The target is a cytochrome b5 heme-binding domain-containing protein from Aspergillaceae: MPTPNNNLDPPRYDPISFEELTQSDGSHPNRPILVAIKGVVFDVSSNPAFAPGGCYHVFAGKDASHAMACSSRNPKDCTAECHDIGDAEQTILDEWFECYRRKYNIVGTVMEGDQDEREDADTEDIF

The starting design is a 94-residue minibinder: MLGEYLKRFLEERGLDAEFSEEEAEADGETYTVYILRNPKKQRALLVAERDGEAAKLILTALHRAFEAISKFKEDPESVGPPFDSLEEALEMFQ

A model of the two together, with the target as the first chain:
Amino acid sequence: MPTPNNNLDPPRYDPISFEELTQSDGSHPNRPILVAIKGVVFDVSSNPAFAPGGCYHVFAGKDASHAMACSSRNPKDCTAECHDIGDAEQTILDEWFECYRRKYNIVGTVMEGDQDEREDADTEDIF
Amino acid sequence: MLGEYLKRFLEERGLDAEFSEEEAEADGETYTVYILRNPKKQRALLVAERDGEAAKLILTALHRAFEAISKFKEDPESVGPPFDSLEEALEMFQ
Repeated sequence: MPTPNNNLDPPRYDPISFEELTQSDGSHPNRPILVAIKGVVFDVSSNPAFAPGGCYHVFAGKDASHAMACSSRNPKDCTAECHDIGDAEQTILDEWFECYRRKYNIVGTVMEGDQDEREDADTEDIF
Repeated sequence: MLGEYLKRFLEERGLDAEFSEEEAEADGETYTVYILRNPKKQRALLVAERDGEAAKLILTALHRAFEAISKFKEDPESVGPPFDSLEEALEMFQ
């Protein structure tokens, strides 16, 4: 794995649509590779493991929150939906979030789609 | 040696943690899987050793530890975000 990036940019918290996130999966050479965790979008382009064929590629262009909470690399688990996890899983997710915050630039926050199946679920406060 | 290193890690940190091991076959490879359990933090770390080295590192909630072992045996590539190193995994475990 690449070493941590000690020269991180100041965080940006601008809204990023879910469509923009999913297009940023490493398949387009002019787009960064993005991963969302706890509603925060990280630019992981510096780590080739997220590129196609890499061991982290399953997370590219996706929300990895549920997968990290549940220790999964299954694409079906790459979702923001974490309402079924308990405190132990939440703590592990929080540790992964802090790990990424030390390694990668924060470039935005995930904007839910126009029609959210539930009211303001898990993005109420990311500060 | 890896098992002894892991036991010493737990002792030196004074972690109230349990240590066990089992053998597992996955993808035609035989692993010794060391299972470190931390009840205080409610987490478990699985260290799958192959050829004397930590080939897979899986941090999970304690109550999911048996599920994680089962999924590893079915498909070792389906479990756990990867760690950069054993040291990173141990740091998050404790």

The site centres on a hydrophobic patch formed by target Y56, F59, M68 and W96. A long binder loop runs along target S71 and R73, then lays P81, P82 and F83 across this patch. Around it, binder R43 and R64 pair with target E95 and E89, while binder D84 and E88 share target K103. All structures and outcomes here are computed rather than measured, with changes in binding inferred from how a prediction model scores each interface.

## Trial 1: Q42→W/A61→Y/S78→M/D84→L

Binder Q42 grazes target A88, A61 sits against target A88 and E89, S78 shares a backbone hydrogen bond with target R73, and D84 engages target Y56 and K103. The variant ranks far lower than the start. It cannot be placed reliably on the target, so contacts cannot say which substitution is responsible.

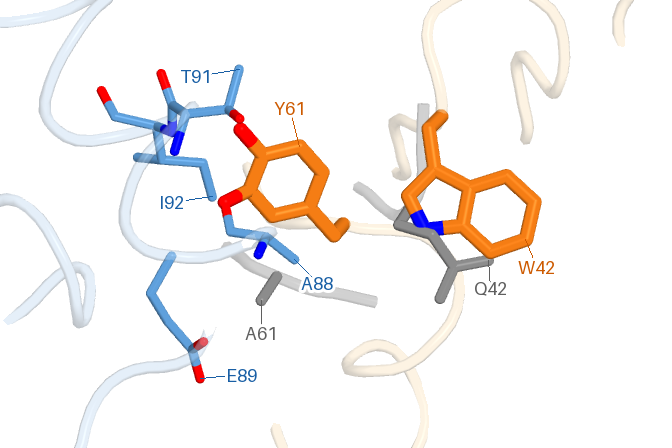
Binder A61→Y and Q42→W near target A88, E89, T91 and I92, with old side chains gray, new ones orange and target residues blue. Here and below, any dashes link polar atoms that lie close in one sampled model; the text goes by what most predictions agree on, which may be fewer bonds.

## Trial 2: P81→S

Binder P81 rests against target F59, M68, S71 and W96. Serine outperforms it in silico by a wide margin, giving a new running best. S81 still touches target W96, hydrogen-bonds to S71 and makes a backbone hydrogen bond to Y56. Binder P82 trades target R73 for W96, and binder D84 switches its hydrogen bond from target Y56 to N47. A small, polar, less constrained residue probably lets the whole loop settle better.

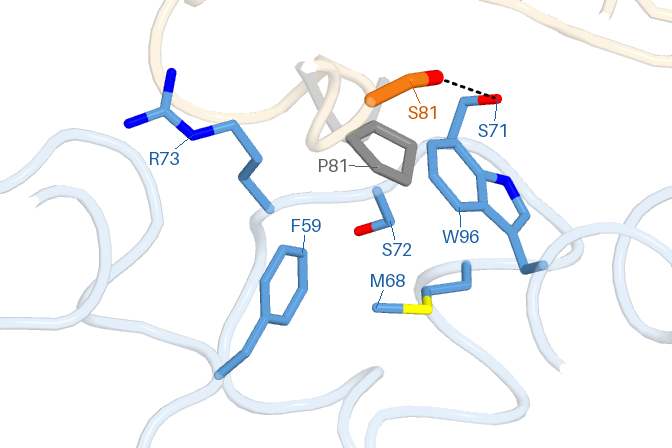
Binder P81→S among target F59, M68, S71 and W96.

## Trial 3: I58→Y

Binder I58, in strand 4, only brushes target S71. Tyrosine is predicted to be very harmful, and no dependable complex emerges. So slight a contact does not explain this, though the ring may crowd the interface or the binder's own fold.

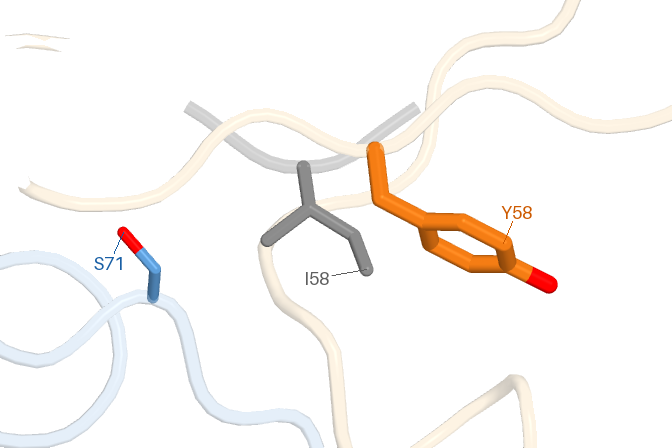
Binder I58→Y beside target S71.

## Trial 4: S78→A

Binder S78 holds target R73 backbone to backbone. Alanine ranks about level with the running best and is not kept. The hydrogen bond survives, as expected for one that needs no side chain.

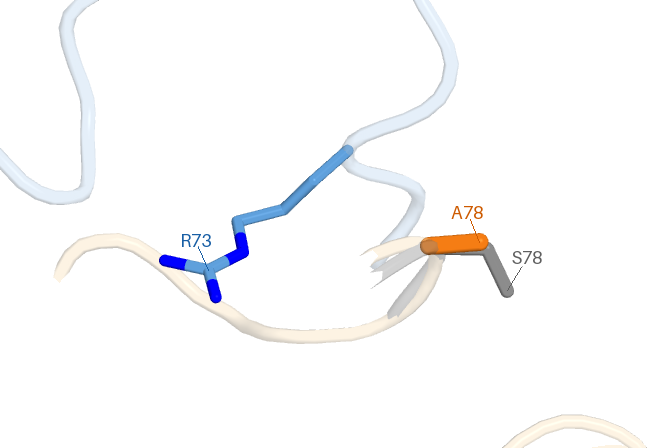
Binder S78→A beside target R73.

## Trial 5: S81→M

Binder S81 bonds to target Y56 and S71 and touches W96. Methionine is inferior by the score. It reaches target F59, M68 and W96 but gives up both hydrogen bonds, and binder P82 comes off W96. Extra hydrophobic contact apparently does not repay disturbing the loop.

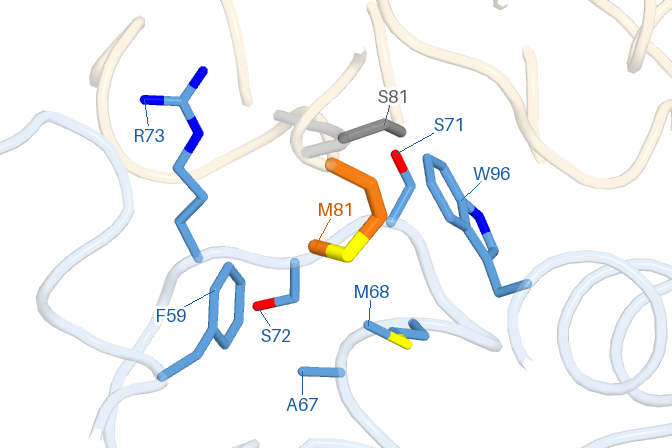
Binder S81→M among target F59, M68, S71 and W96.

## Trial 6: L15→I/Q42→N/S78→T/S81→M

Binder L15 has no steady target contact, Q42 skims target A88, S78 bonds to target R73, and S81 meets target Y56, S71 and W96. The combination ranks lower than the running best. N42 settles against target A88 and T78 keeps the backbone bond, but M81 again trades hydrogen bonds for hydrophobic contact. Since methionine underperforms alone, it could account for the drop.

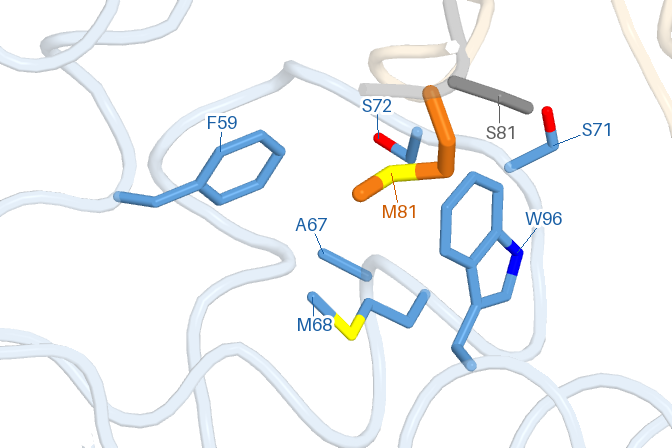
Binder S81→M with target F59, A67, M68, S71 and W96.

## Trial 7: D84→L

Binder D84, in the long loop, hydrogen-bonds to target N47 and forms a salt bridge with K103. Leucine underperforms in silico. It makes only glancing contact with target N47, Y56 and K103, suggesting that this polar rim needs the carboxylate.

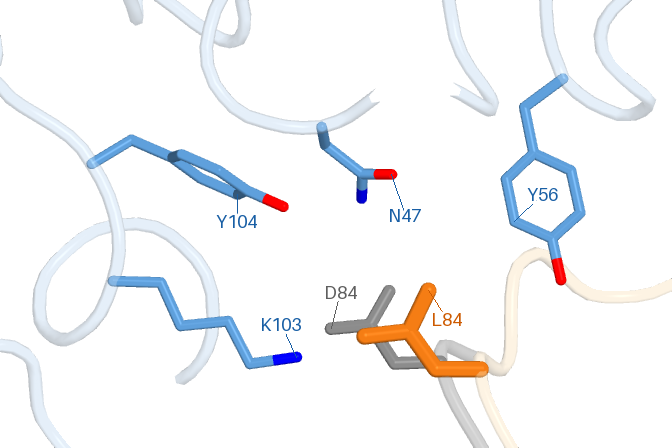
Binder D84→L near target N47, Y56, K103 and Y104.

## Trial 8: R64→N

Binder R64, in helix 2, lies against target E89 in a salt bridge. The substitution is predicted to be harmless, though it is not carried forward. N64 hydrogen-bonds to the same glutamate, so a neutral polar partner seems sufficient.

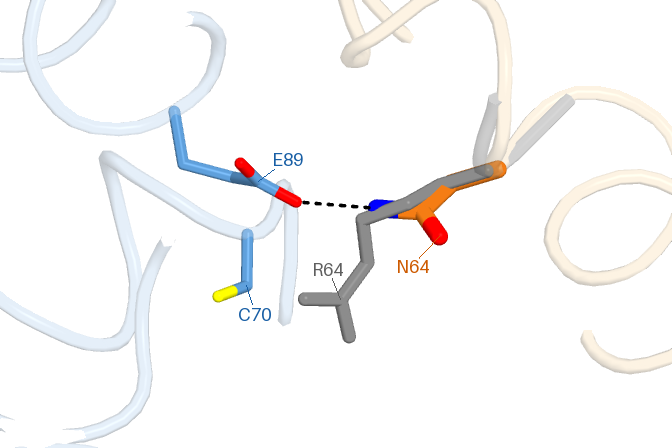
Binder R64→N near target C70 and E89.

## Trial 9: R64→N/E77→A/S81→F/M92→F

Binder R64 and E77 pair with target E89 and R73 respectively, S81 bonds to target Y56 and S71, and M92, in helix 3, leans on target E95, W96 and C99. This variant is far inferior by the score. A77 loses the salt bridge, F81 meets target F59, A67, M68 and W96 without serine's hydrogen bonds, and F92 adds target P2. Bulk at binder position 81 is a plausible cause, but it is not isolated.

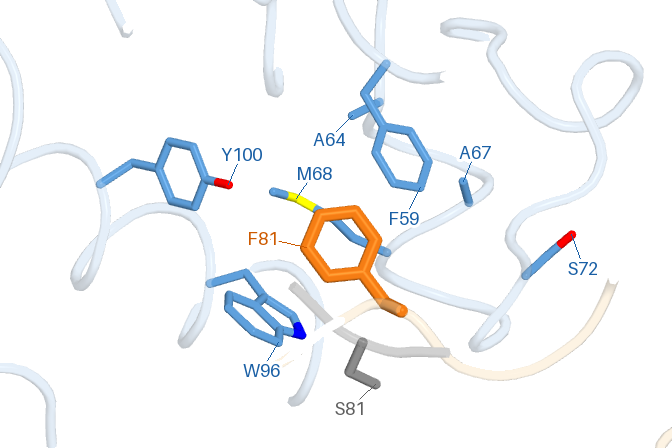
Binder S81→F among target F59, A67, M68 and W96.

## Trial 10: S78→Y

Binder S78 contributes its backbone bond to target R73. With tyrosine, the ranking hardly moves and the running best stands. Y78 keeps that bond and reaches target N74, while binder E77 loses its salt bridge and S81 shifts partners. The gains and losses may cancel.

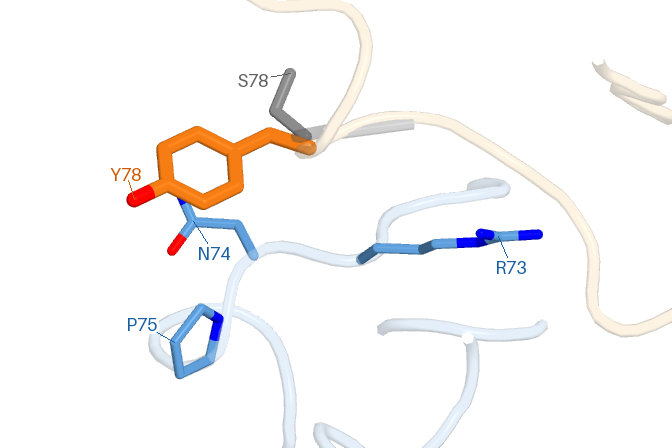
Binder S78→Y beside target R73, N74 and P75.

## Trial 11: L2→I/Q42→N/K56→N/S78→T

Binder L2, in helix 1, has no steady target contact, and Q42 grazes target A88. Binder K56 puts a positive charge near target R73, the backbone partner of S78. The variant ranks higher and becomes the running best.

N42 rests against target A88, N56 removes the like-charge pairing, and T78 keeps its bond. Target R73 loses its salt bridge to binder E77 but gains hydrogen bonds to the backbone of binder P76 and V79. Relieving repulsion may let the arginine nestle into the loop, although no single substitution can be credited.

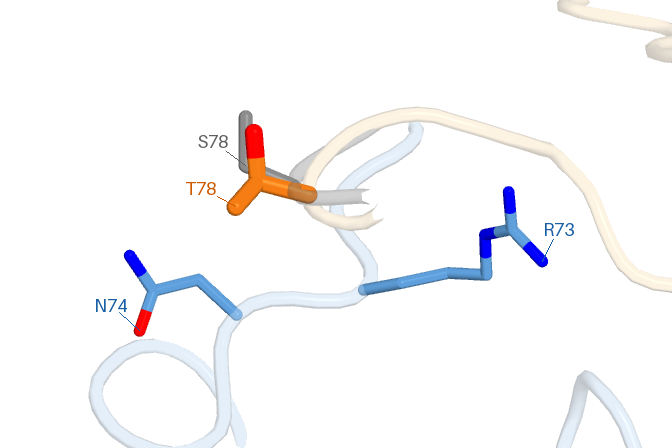
Binder S78→T beside target R73 and N74.

## Trial 12: N42→V/V79→Y/G80→S/M92→L

Binder N42 touches target A88, the V79 and G80 backbones bond to target R73 and S71 respectively, and M92 lies on target E95 and W96. Together the substitutions are predicted to be strongly harmful. V42 and S80 preserve their contacts, but Y79 lies against target S71, binder positions 76 and 79 release target R73, and L92 keeps only target W96. Loosening the hold on the arginine may contribute, but the effects cannot be separated.

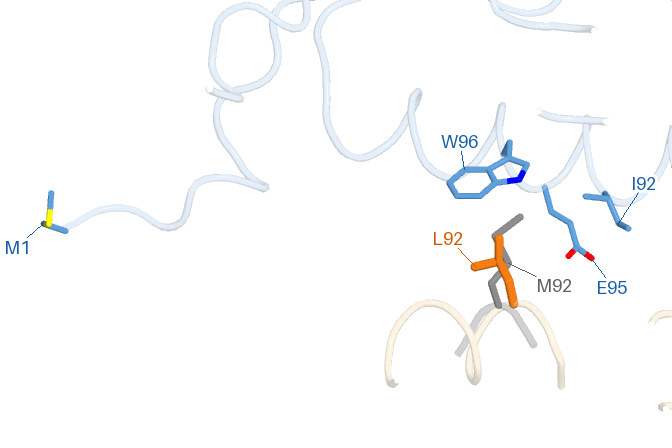
Binder M92→L near target I92, E95 and W96.

## Trial 13: T78→Q

Binder T78 meets target R73 through the main chain. Glutamine performs about equally in silico, so threonine stays. The same bond persists, again suggesting that this side chain matters little.

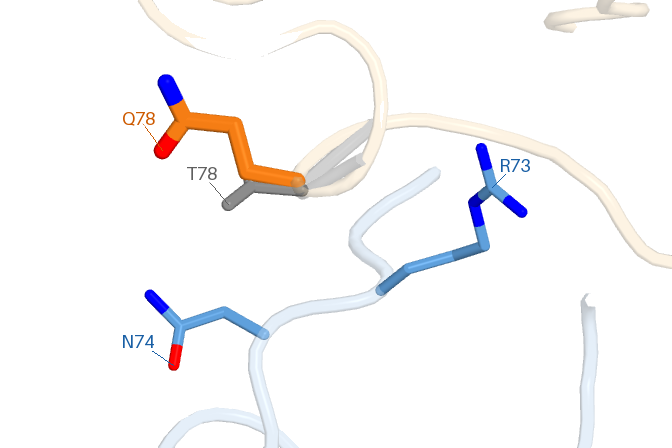
Binder T78→Q beside target R73 and N74.

## Trial 14: F83→R

Binder F83 lies against target W96 and makes a backbone hydrogen bond to Y56. Arginine ranks far lower. That bond remains, but the tryptophan contact disappears, and binder P76 and V79 let go of target R73. A charged side chain is probably a poor cover for this aromatic surface.

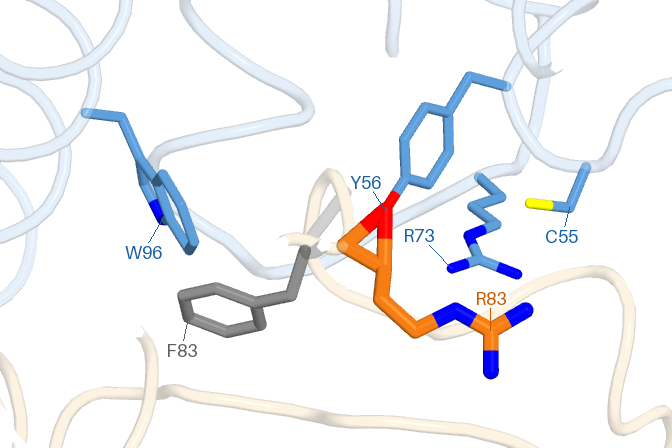
Binder F83→R near target C55, Y56, R73 and W96.

## Trial 15: D84→E

Binder D84 links target N47 and K103. Glutamate is roughly equivalent by the score and is not adopted. E84 keeps the salt bridge and hydrogen-bonds to target Y104 instead of N47, so charge seems to matter more than length.

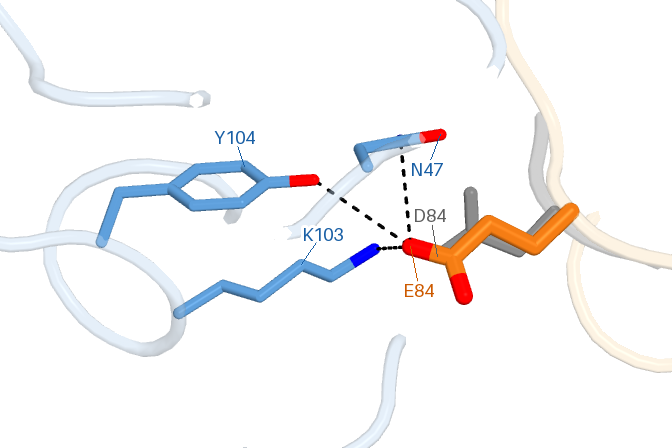
Binder D84→E near target N47, K103 and Y104.

## Trial 16: T60→Q/R64→L/P82→Y/D84→N

Binder T60 skims target S71 and I92, R64 pairs with target E89, P82 nests among target Y56, F59, M68 and W96, and D84 holds target N47 and K103. The set underperforms heavily in silico. Q60 and Y82 gain hydrogen bonds to the backbone of target C70 and S72 respectively, but L64 and N84 lose their salt bridges, and binder P76 and V79 release target R73. Lost charge and crowding at position 82 are both possible causes.

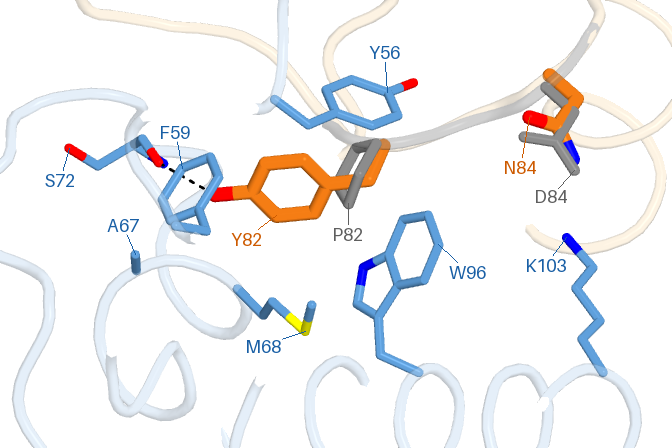
Binder P82→Y and D84→N with target Y56, F59, M68, S72, W96 and K103.

## The final design

The best design overall comes from trial 11, carries L2→I/Q42→N/K56→N/S78→T/P81→S and ranks far higher than the start: MIGEYLKRFLEERGLDAEFSEEEAEADGETYTVYILRNPKKNRALLVAERDGEAANLILTALHRAFEAISKFKEDPETVGSPFDSLEEALEMFQ

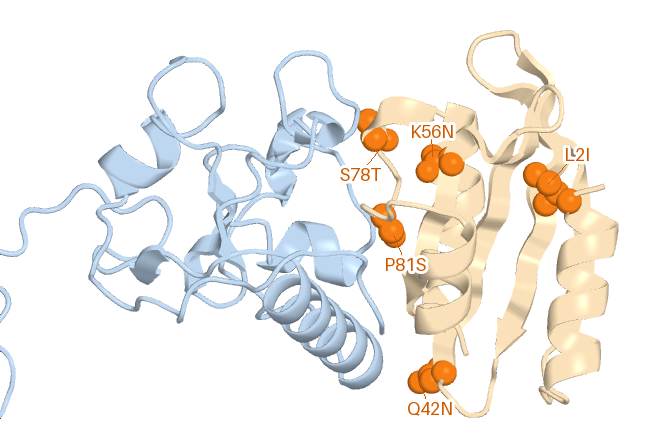
The final complex, with the target pale blue, the binder pale orange and side chains that differ from the start as orange spheres.

The predictions favor a binder whose loop follows target S71 and R73 with its backbone and covers the hydrophobic patch without crowding it. At binder position 81 they prefer small, polar serine to proline or methionine. The hydrophobic contact comes mainly from binder P82, F83 and M92, of which only F83 is tested alone. An acid at binder position 84, either aspartate or glutamate, suits target K103, which also pairs with binder E88. Binder R43, H63 and R64 face target E95 and E89, with asparagine serving as well at 64, and position 78 accepts varied side chains.

The predictions argue against bulk at binder position 81, tyrosine at 58, arginine at 83 and a hydrophobic residue at 84. More tentatively, they favor keeping positive charge away from target R73.